Interviewer: A phenylalanine on a short helix stands out at this site on the plasmid replication, integration and excision activator from Actinomycetes. What surrounds it?

The target: MAIQGPIPVTYAMVFPHGCYVVGEVEPVKDFDASAGGRFVQARDKQTGELVWQVAVMDGDPTLKPAQKTVAVKILAPVQPVPPQPMPGLPFTPVEFDGVSITPYVNAAGRLAYSIKVREMHAPRQNAQPVQTASSKASAGRDAA

The starting antibody Fv: VH: EVQLVQSGAEVKKPGASVKVSCKASGYFIFMFVHYWVRQAPGQGLEWIGEIYQEEDKTNFNEKFKSRATLTVDTSTSTAYLELSSLRSEDTAVYYCARDSPQPYWGQGTLVTVSS VL: DIQMTQSPSSLSASVGDRVTITCKASQNIGSELAWFQQKPGKAPKGLIYSASSLYSGVPSRFSGSGSGTDFTLTISSLQPEDFATYYCQQQYTKTGTFGQGTKVEIK

Predicted structure:
Amino acid sequence: MAIQGPIPVTYAMVFPHGCYVVGEVEPVKDFDASAGGRFVQARDKQTGELVWQVAVMDGDPTLKPAQKTVAVKILAPVQPVPPQPMPGLPFTPVEFDGVSITPYVNAAGRLAYSIKVREMHAPRQNAQPVQTASSKASAGRDAA
Amino acid sequence: EVQLVQSGAEVKKPGASVKVSCKASGYFIFMFVHYWVRQAPGQGLEWIGEIYQEEDKTNFNEKFKSRATLTVDTSTSTAYLELSSLRSEDTAVYYCARDSPQPYWGQGTLVTVSS
Amino acid sequence: DIQMTQSPSSLSASVGDRVTITCKASQNIGSELAWFQQKPGKAPKGLIYSASSLYSGVPSRFSGSGSGTDFTLTISSLQPEDFATYYCQQQYTKTGTFGQGTKVEIK
């Protein structure tokens, strides 16, 4: 039996090795309210906000490739937009705010976690190199 | 590109089971609803059921609920339909399809049930 | 179960003809109706959803209309590639019942 209700956690507790967007942001189908090809977008039970999802690759190097990809659900009134890809890389590093998890028992009888977030954004040091207190932002302020 | 490639034709005897595979490419299979439809020779289309792996949900046409099993294996990006206690009227082409944003269909798998 | 009845079961038409196919639901389904095209030996292809909305990439000669129990698929100017069997599907309930099909033959 799965434990009910979301558990607030930090981003680092879920993705201590970071994560990368590897797919498109899609609306989540309300499976129970939808029929055939008719699409009804899900709403979060607690907040009533529309639910979106995106596939991310977990940065944990110990995971097998098939285990690295997870869905992250984003609660937002409009479709979230991923940050810009890093130059020369096929993947887009992201961080999330307002992270919560809901544990459940999956069809294989194993513990799994549903991941919900309130915001998706570039890492603090996004497409620009990290600037320390002793460094200058000679090109001016970043746009994230 | 989105593609659904199904397993090859099967010949089965009454009372046996069949497991049809549907390999997905171009997207992450667990994030979408997949459904199955069959078409008996010279007949129309009949909806069987649907599966949403991300939320671990299935839904079936009552006609098939006692005999049909839908699964998704995310490690191989493959959806499966298993139909048990086969009868001659189960002879049909079986299609898998991905739901929204628009439907994508597999090429179909002929299952023939005869003695 | 909601029953879907198509008319006619088959028809013959010439290239350039306007073709109309009807679909009747056994109960009110609002606008929750889709149309599919199936060519011999091929999987079905979606044409129309929500009674009148075209799927991406579907030619504008296809149109759908109706609500409640009576629905129509229209091909405004039949092309050689349009010979096929056409199915309606109610999308009001989860089982998604199909009509029995209408075969369109081109002379």

Designer: That is F31, flanked by K29 and D32. A loop carries R38 and F39, and nearby strands offer A55, V70 and A71. Target residues have no prefix, while H: and L: mark the antibody's heavy and light chains, each numbered sequentially. Every structure and outcome here comes from computation, with nothing measured.

Interviewer: What does the first round, H:Q102E, do?

Designer: Predicted affinity is essentially unchanged. This CDR-H3 position has no steady target contact as glutamine or glutamate, so the added charge has no evident partner. The starting design remains the parent sequence.

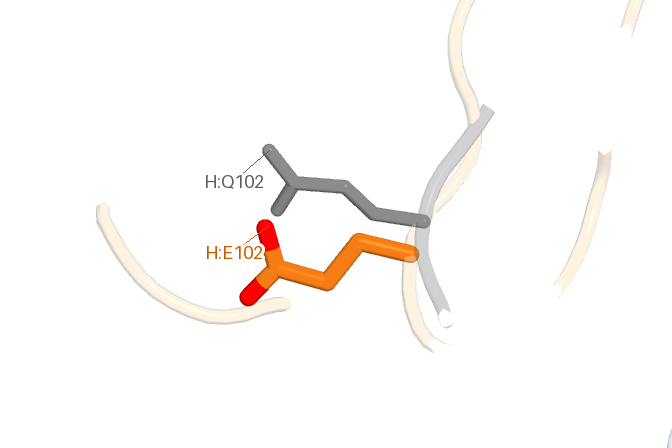
H:Q102E, with no target residue near enough to draw; close-ups show old side chains in gray, new ones in orange and target residues in blue. The close-ups each come from a single predicted structure, whose polar contacts are dashed; some don't hold up in repeat predictions, and the text doesn't count them.

Interviewer: And H:D99G+H:P101I?

Designer: The pair is predicted to bind better and becomes the parent sequence. H:I101 packs against P27 and F39, where the proline made no steady contact. H:G99 gives up the aspartate's salt bridge to K29, and the one between H:E55 and K73 also goes. New hydrophobic packing may outweigh those losses, though neither replacement is tested alone.

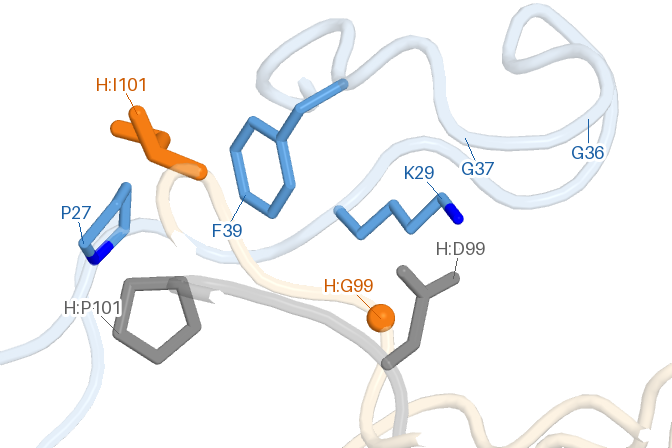
H:D99G+H:P101I with target P27, K29 and F39.

Interviewer: What about H:F28L in CDR-H1?

Designer: Predicted affinity holds about level, so the parent sequence stays. The phenylalanine lies against V22, A55 and T69, while leucine meets T69 and V70. Elsewhere H:R98 gains a salt bridge to E26 and H:M31 loses A55. This patch seems to accept either hydrophobic shape.

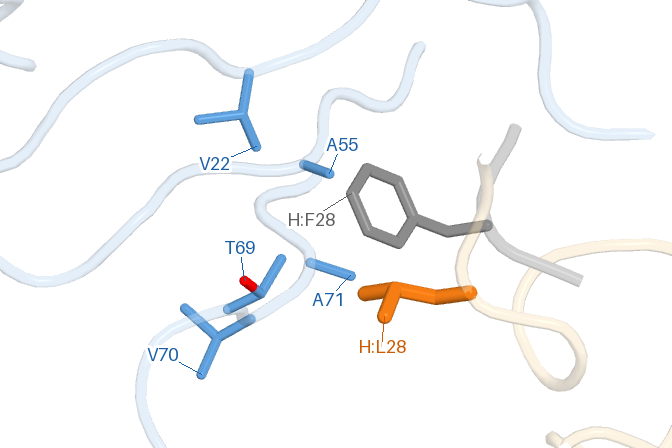
H:F28L with target V22, A55, T69 and V70.

Interviewer: How does H:F32Y+H:V33Q fare?

Designer: It is predicted to bind worse and is set aside. Both positions keep their packing, H:32 on E26 and H:33 on K29 and F31. The tyrosine adds a hydrogen bond to E26, and the glutamine adds one to the K29 backbone. Those bonds may not repay the cost of taking polar groups out of water.

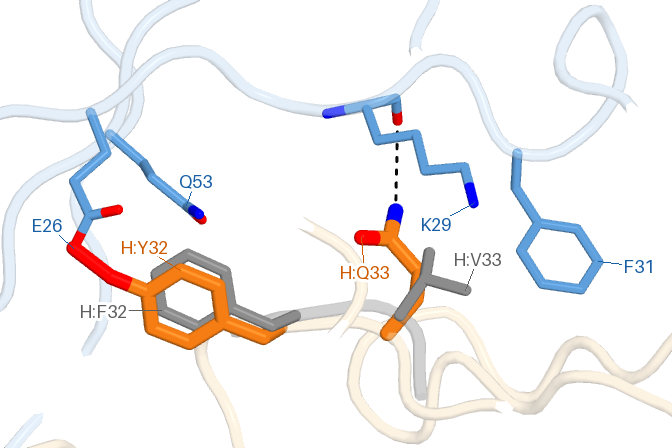
H:F32Y+H:V33Q with target E26, K29 and F31.

Interviewer: And H:K57I in CDR-H2?

Designer: Predicted affinity falls sharply, and the lysine stays. It both packs on F31 and forms a salt bridge with D32, whereas isoleucine can only pack. H:N59 also loses F31 and H:I101 loses F39, although H:Y52 gains a hydrogen bond to Q53. The charge pair probably helps seat the antibody around F31.

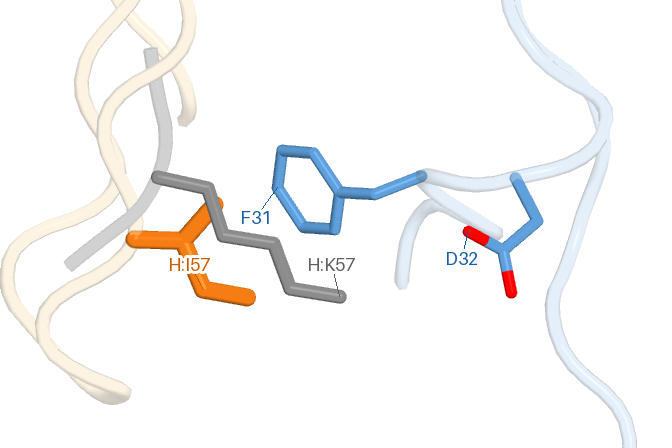
H:K57I with target F31 and D32.

Interviewer: What happens with H:M31L+H:R98L?

Designer: This variant is predicted to bind much more weakly and is dropped. H:M31 lies across Q53, V54, A55 and A71, with a backbone hydrogen bond to Q53. Leucine keeps all of that except V54. H:R98 only grazes E26, and its replacement has no steady contact. Such small changes don't explain so large a fall, and either replacement could be responsible.

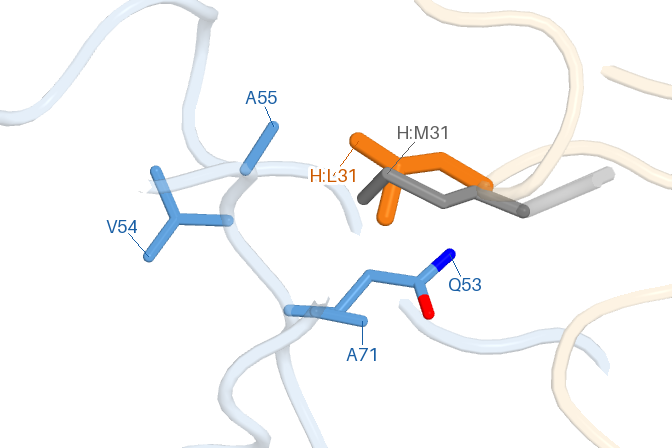
H:M31L with target Q53, V54, A55 and A71.

Interviewer: What of L:T93A+L:K94R in CDR-L3?

Designer: Predicted affinity drops steeply, so neither is kept. L:93 just brushes A35 and G36 in both forms. L:K94 hydrogen-bonds to the backbone of F31 and S34, while arginine bonds to the backbone of D32 and G36 and packs on D32 and A35. Lysine's compact tip may suit the end of this helix better, though the alanine's part is unresolved.

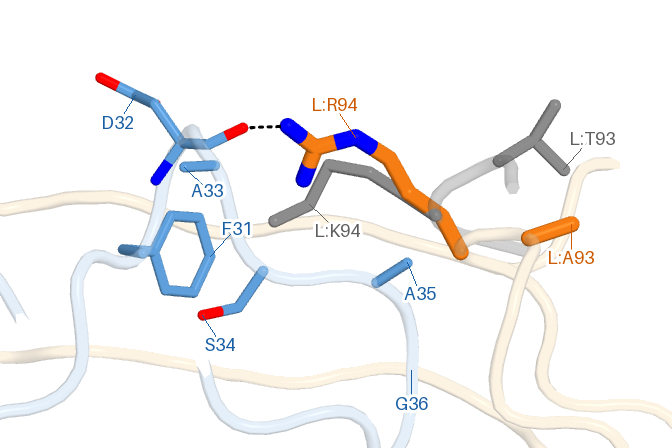
L:T93A+L:K94R with target F31, D32, S34, A35 and G36.

Interviewer: And H:D56N+L:G96L?

Designer: The pair is predicted to bind worse and is not carried forward. H:56 stays at the fringe, near A107. L:L96 packs on G36, which the glycine only skims, and H:F28 shifts from V22 to V70. Added bulk against the target loop may nudge the whole antibody.

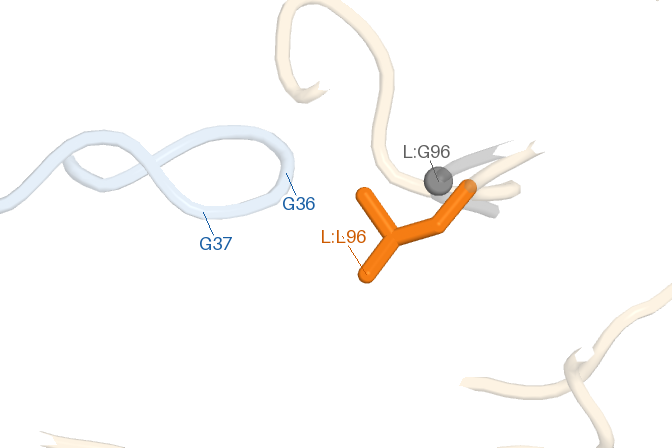
L:G96L with target G36 and G37, the old binder laid onto the new pose.

Interviewer: What does L:G96M do alone?

Designer: Predicted affinity falls, and the glycine stays. Methionine packs on A35 and G36, so again the extra contact brings no benefit. Both results suggest that this loop needs room, or that CDR-L3 relies on glycine's backbone freedom.

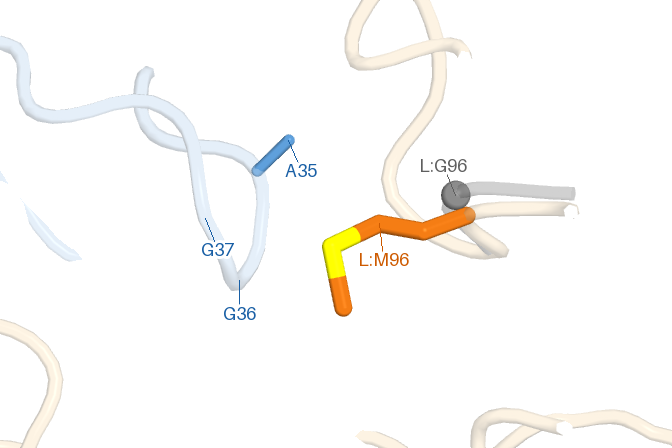
L:G96M with target A35, G36 and G37.

Interviewer: How about H:M31E+L:T93A?

Designer: It is predicted to bind far worse and is discarded. No reliable pose emerges, so the new contacts are unknown. A carboxylate would plausibly be unwelcome on the largely nonpolar surface that methionine covers. However, L:T93A has now appeared in two steep falls and cannot be cleared.

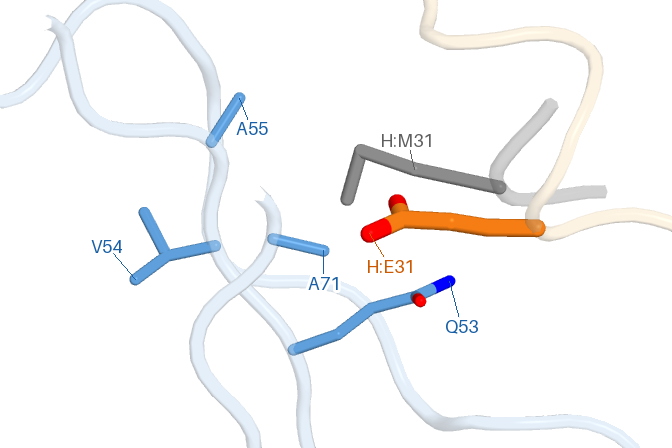
H:M31E with target Q53, V54, A55 and A71, the variant laid onto the earlier design's pose.

Interviewer: And H:M31Q+H:V33Q?

Designer: Much weaker binding is predicted, leaving the parent sequence in place. H:Q31 keeps its contacts with Q53 but loses V54, A55 and A71. H:Q33 packs on K29 and F31, as valine does. The lost strand packing is a likely cause, though H:V33Q also featured in an earlier decline.

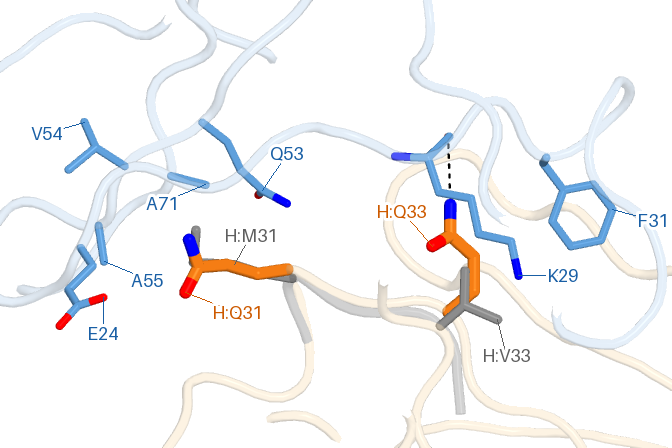
H:M31Q+H:V33Q with target K29, F31, Q53, V54, A55 and A71.

Interviewer: What comes of H:E50R+H:T58V?

Designer: Predicted affinity hardly moves, and the pair is not adopted. Arginine trades the glutamate's salt bridge with K29 for a like charge close to it. Yet it still packs on F31 and adds hydrogen bonds to the backbone of F31 and S34, while H:Y35 gains one to K29. These changes may cancel out. H:58 has only a glancing contact with F31 either way.

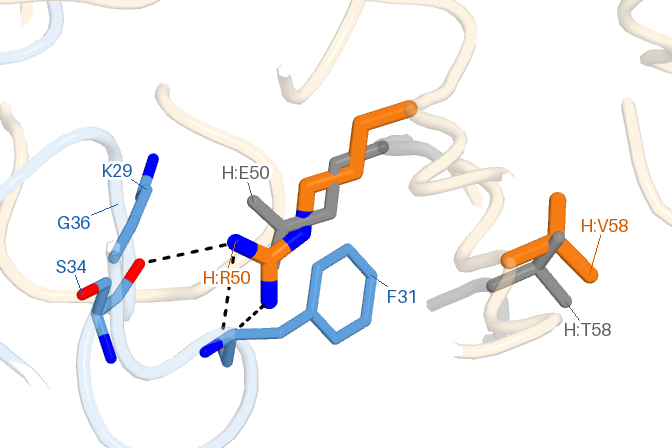
H:E50R+H:T58V with target K29, F31 and S34.

Interviewer: And H:V33A?

Designer: It is predicted to bind more tightly and becomes the parent sequence. Alanine keeps F31 and lets go of K29. Elsewhere H:F30 gains T69, and L:Q91 packs on G36 and hydrogen-bonds to its backbone. A smaller side chain may let both chains settle closer, which fits the declines in both variants carrying the larger glutamine here.

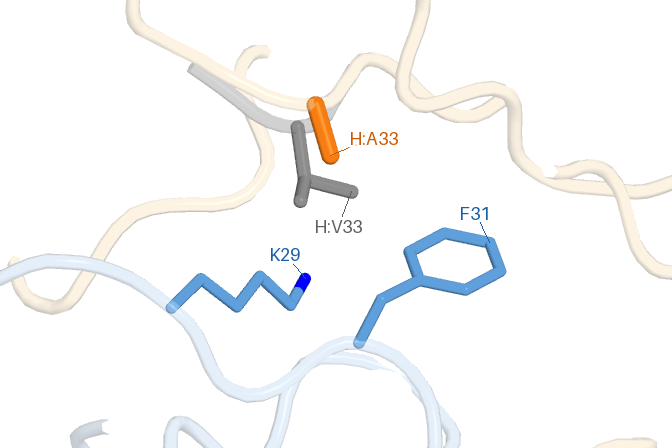
H:V33A with target K29 and F31.

Interviewer: What about H:Y35W+L:Y49W?

Designer: Predicted affinity falls, so both tyrosines stay. H:35 remains in marginal contact with G37, and the framework position L:49 has no steady contact before or after. H:F30 loses T69 and V70, while H:F28 swaps V22 for V70 and A71. The larger rings may disturb CDR-H1 indirectly.

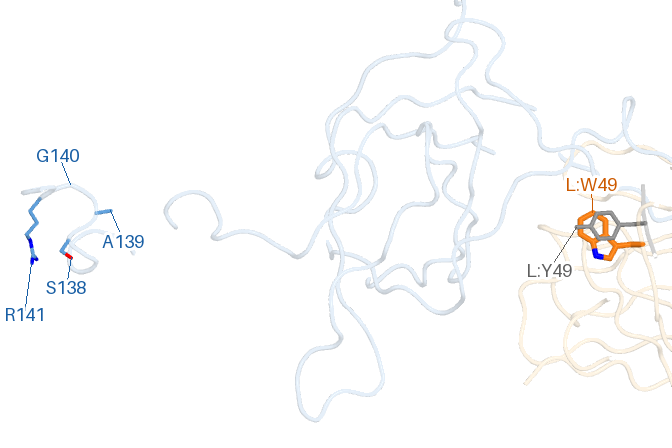
L:Y49W with target S138, A139, G140 and R141.

Interviewer: Which design comes out best overall?

Designer: The one carrying H:V33A+H:D99G+H:P101I. It is predicted to bind far better than the start, with a confidently modelled interface.

Its sequence: VH: EVQLVQSGAEVKKPGASVKVSCKASGYFIFMFAHYWVRQAPGQGLEWIGEIYQEEDKTNFNEKFKSRATLTVDTSTSTAYLELSSLRSEDTAVYYCARGSIQPYWGQGTLVTVSS VL: DIQMTQSPSSLSASVGDRVTITCKASQNIGSELAWFQQKPGKAPKGLIYSASSLYSGVPSRFSGSGSGTDFTLTISSLQPEDFATYYCQQQYTKTGTFGQGTKVEIK

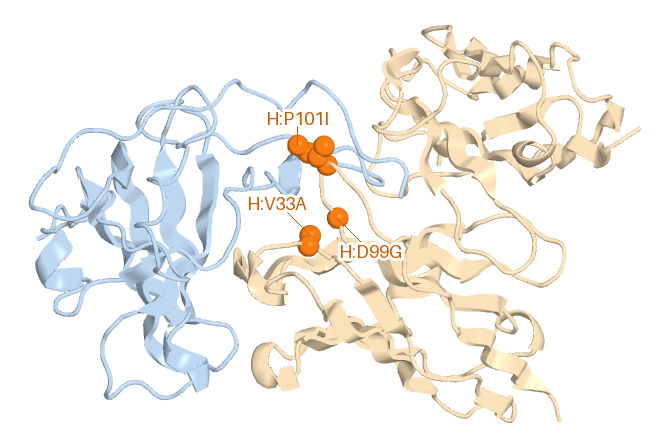
The final complex, with the target pale blue, the binder pale orange and side chains that differ from the start as orange spheres.

Interviewer: So what does this target want from a binder?

Designer: The predictions favor enclosing F31 with a small residue at H:33, alongside H:E50, H:Y52, H:N59 and a lysine at H:57 that also pairs with D32. They favor hydrophobic side chains at H:28, H:30 and H:31 over the strands, and at H:101 against P27 and F39. Methionine at H:31 and lysine at L:94, which bonds to the target backbone, look worth keeping, though both are only replaced in pairs. Salt bridges from H:E54 to K73 and L:E32 to R38 complete the modelled interface, with L:Q91 holding the loop at G36 and R38.

They disfavor losing the charge at H:57 and adding bulk at L:96. Less certainly, they argue against polar side chains at H:31 and H:33, and against tryptophans together at H:35 and L:49.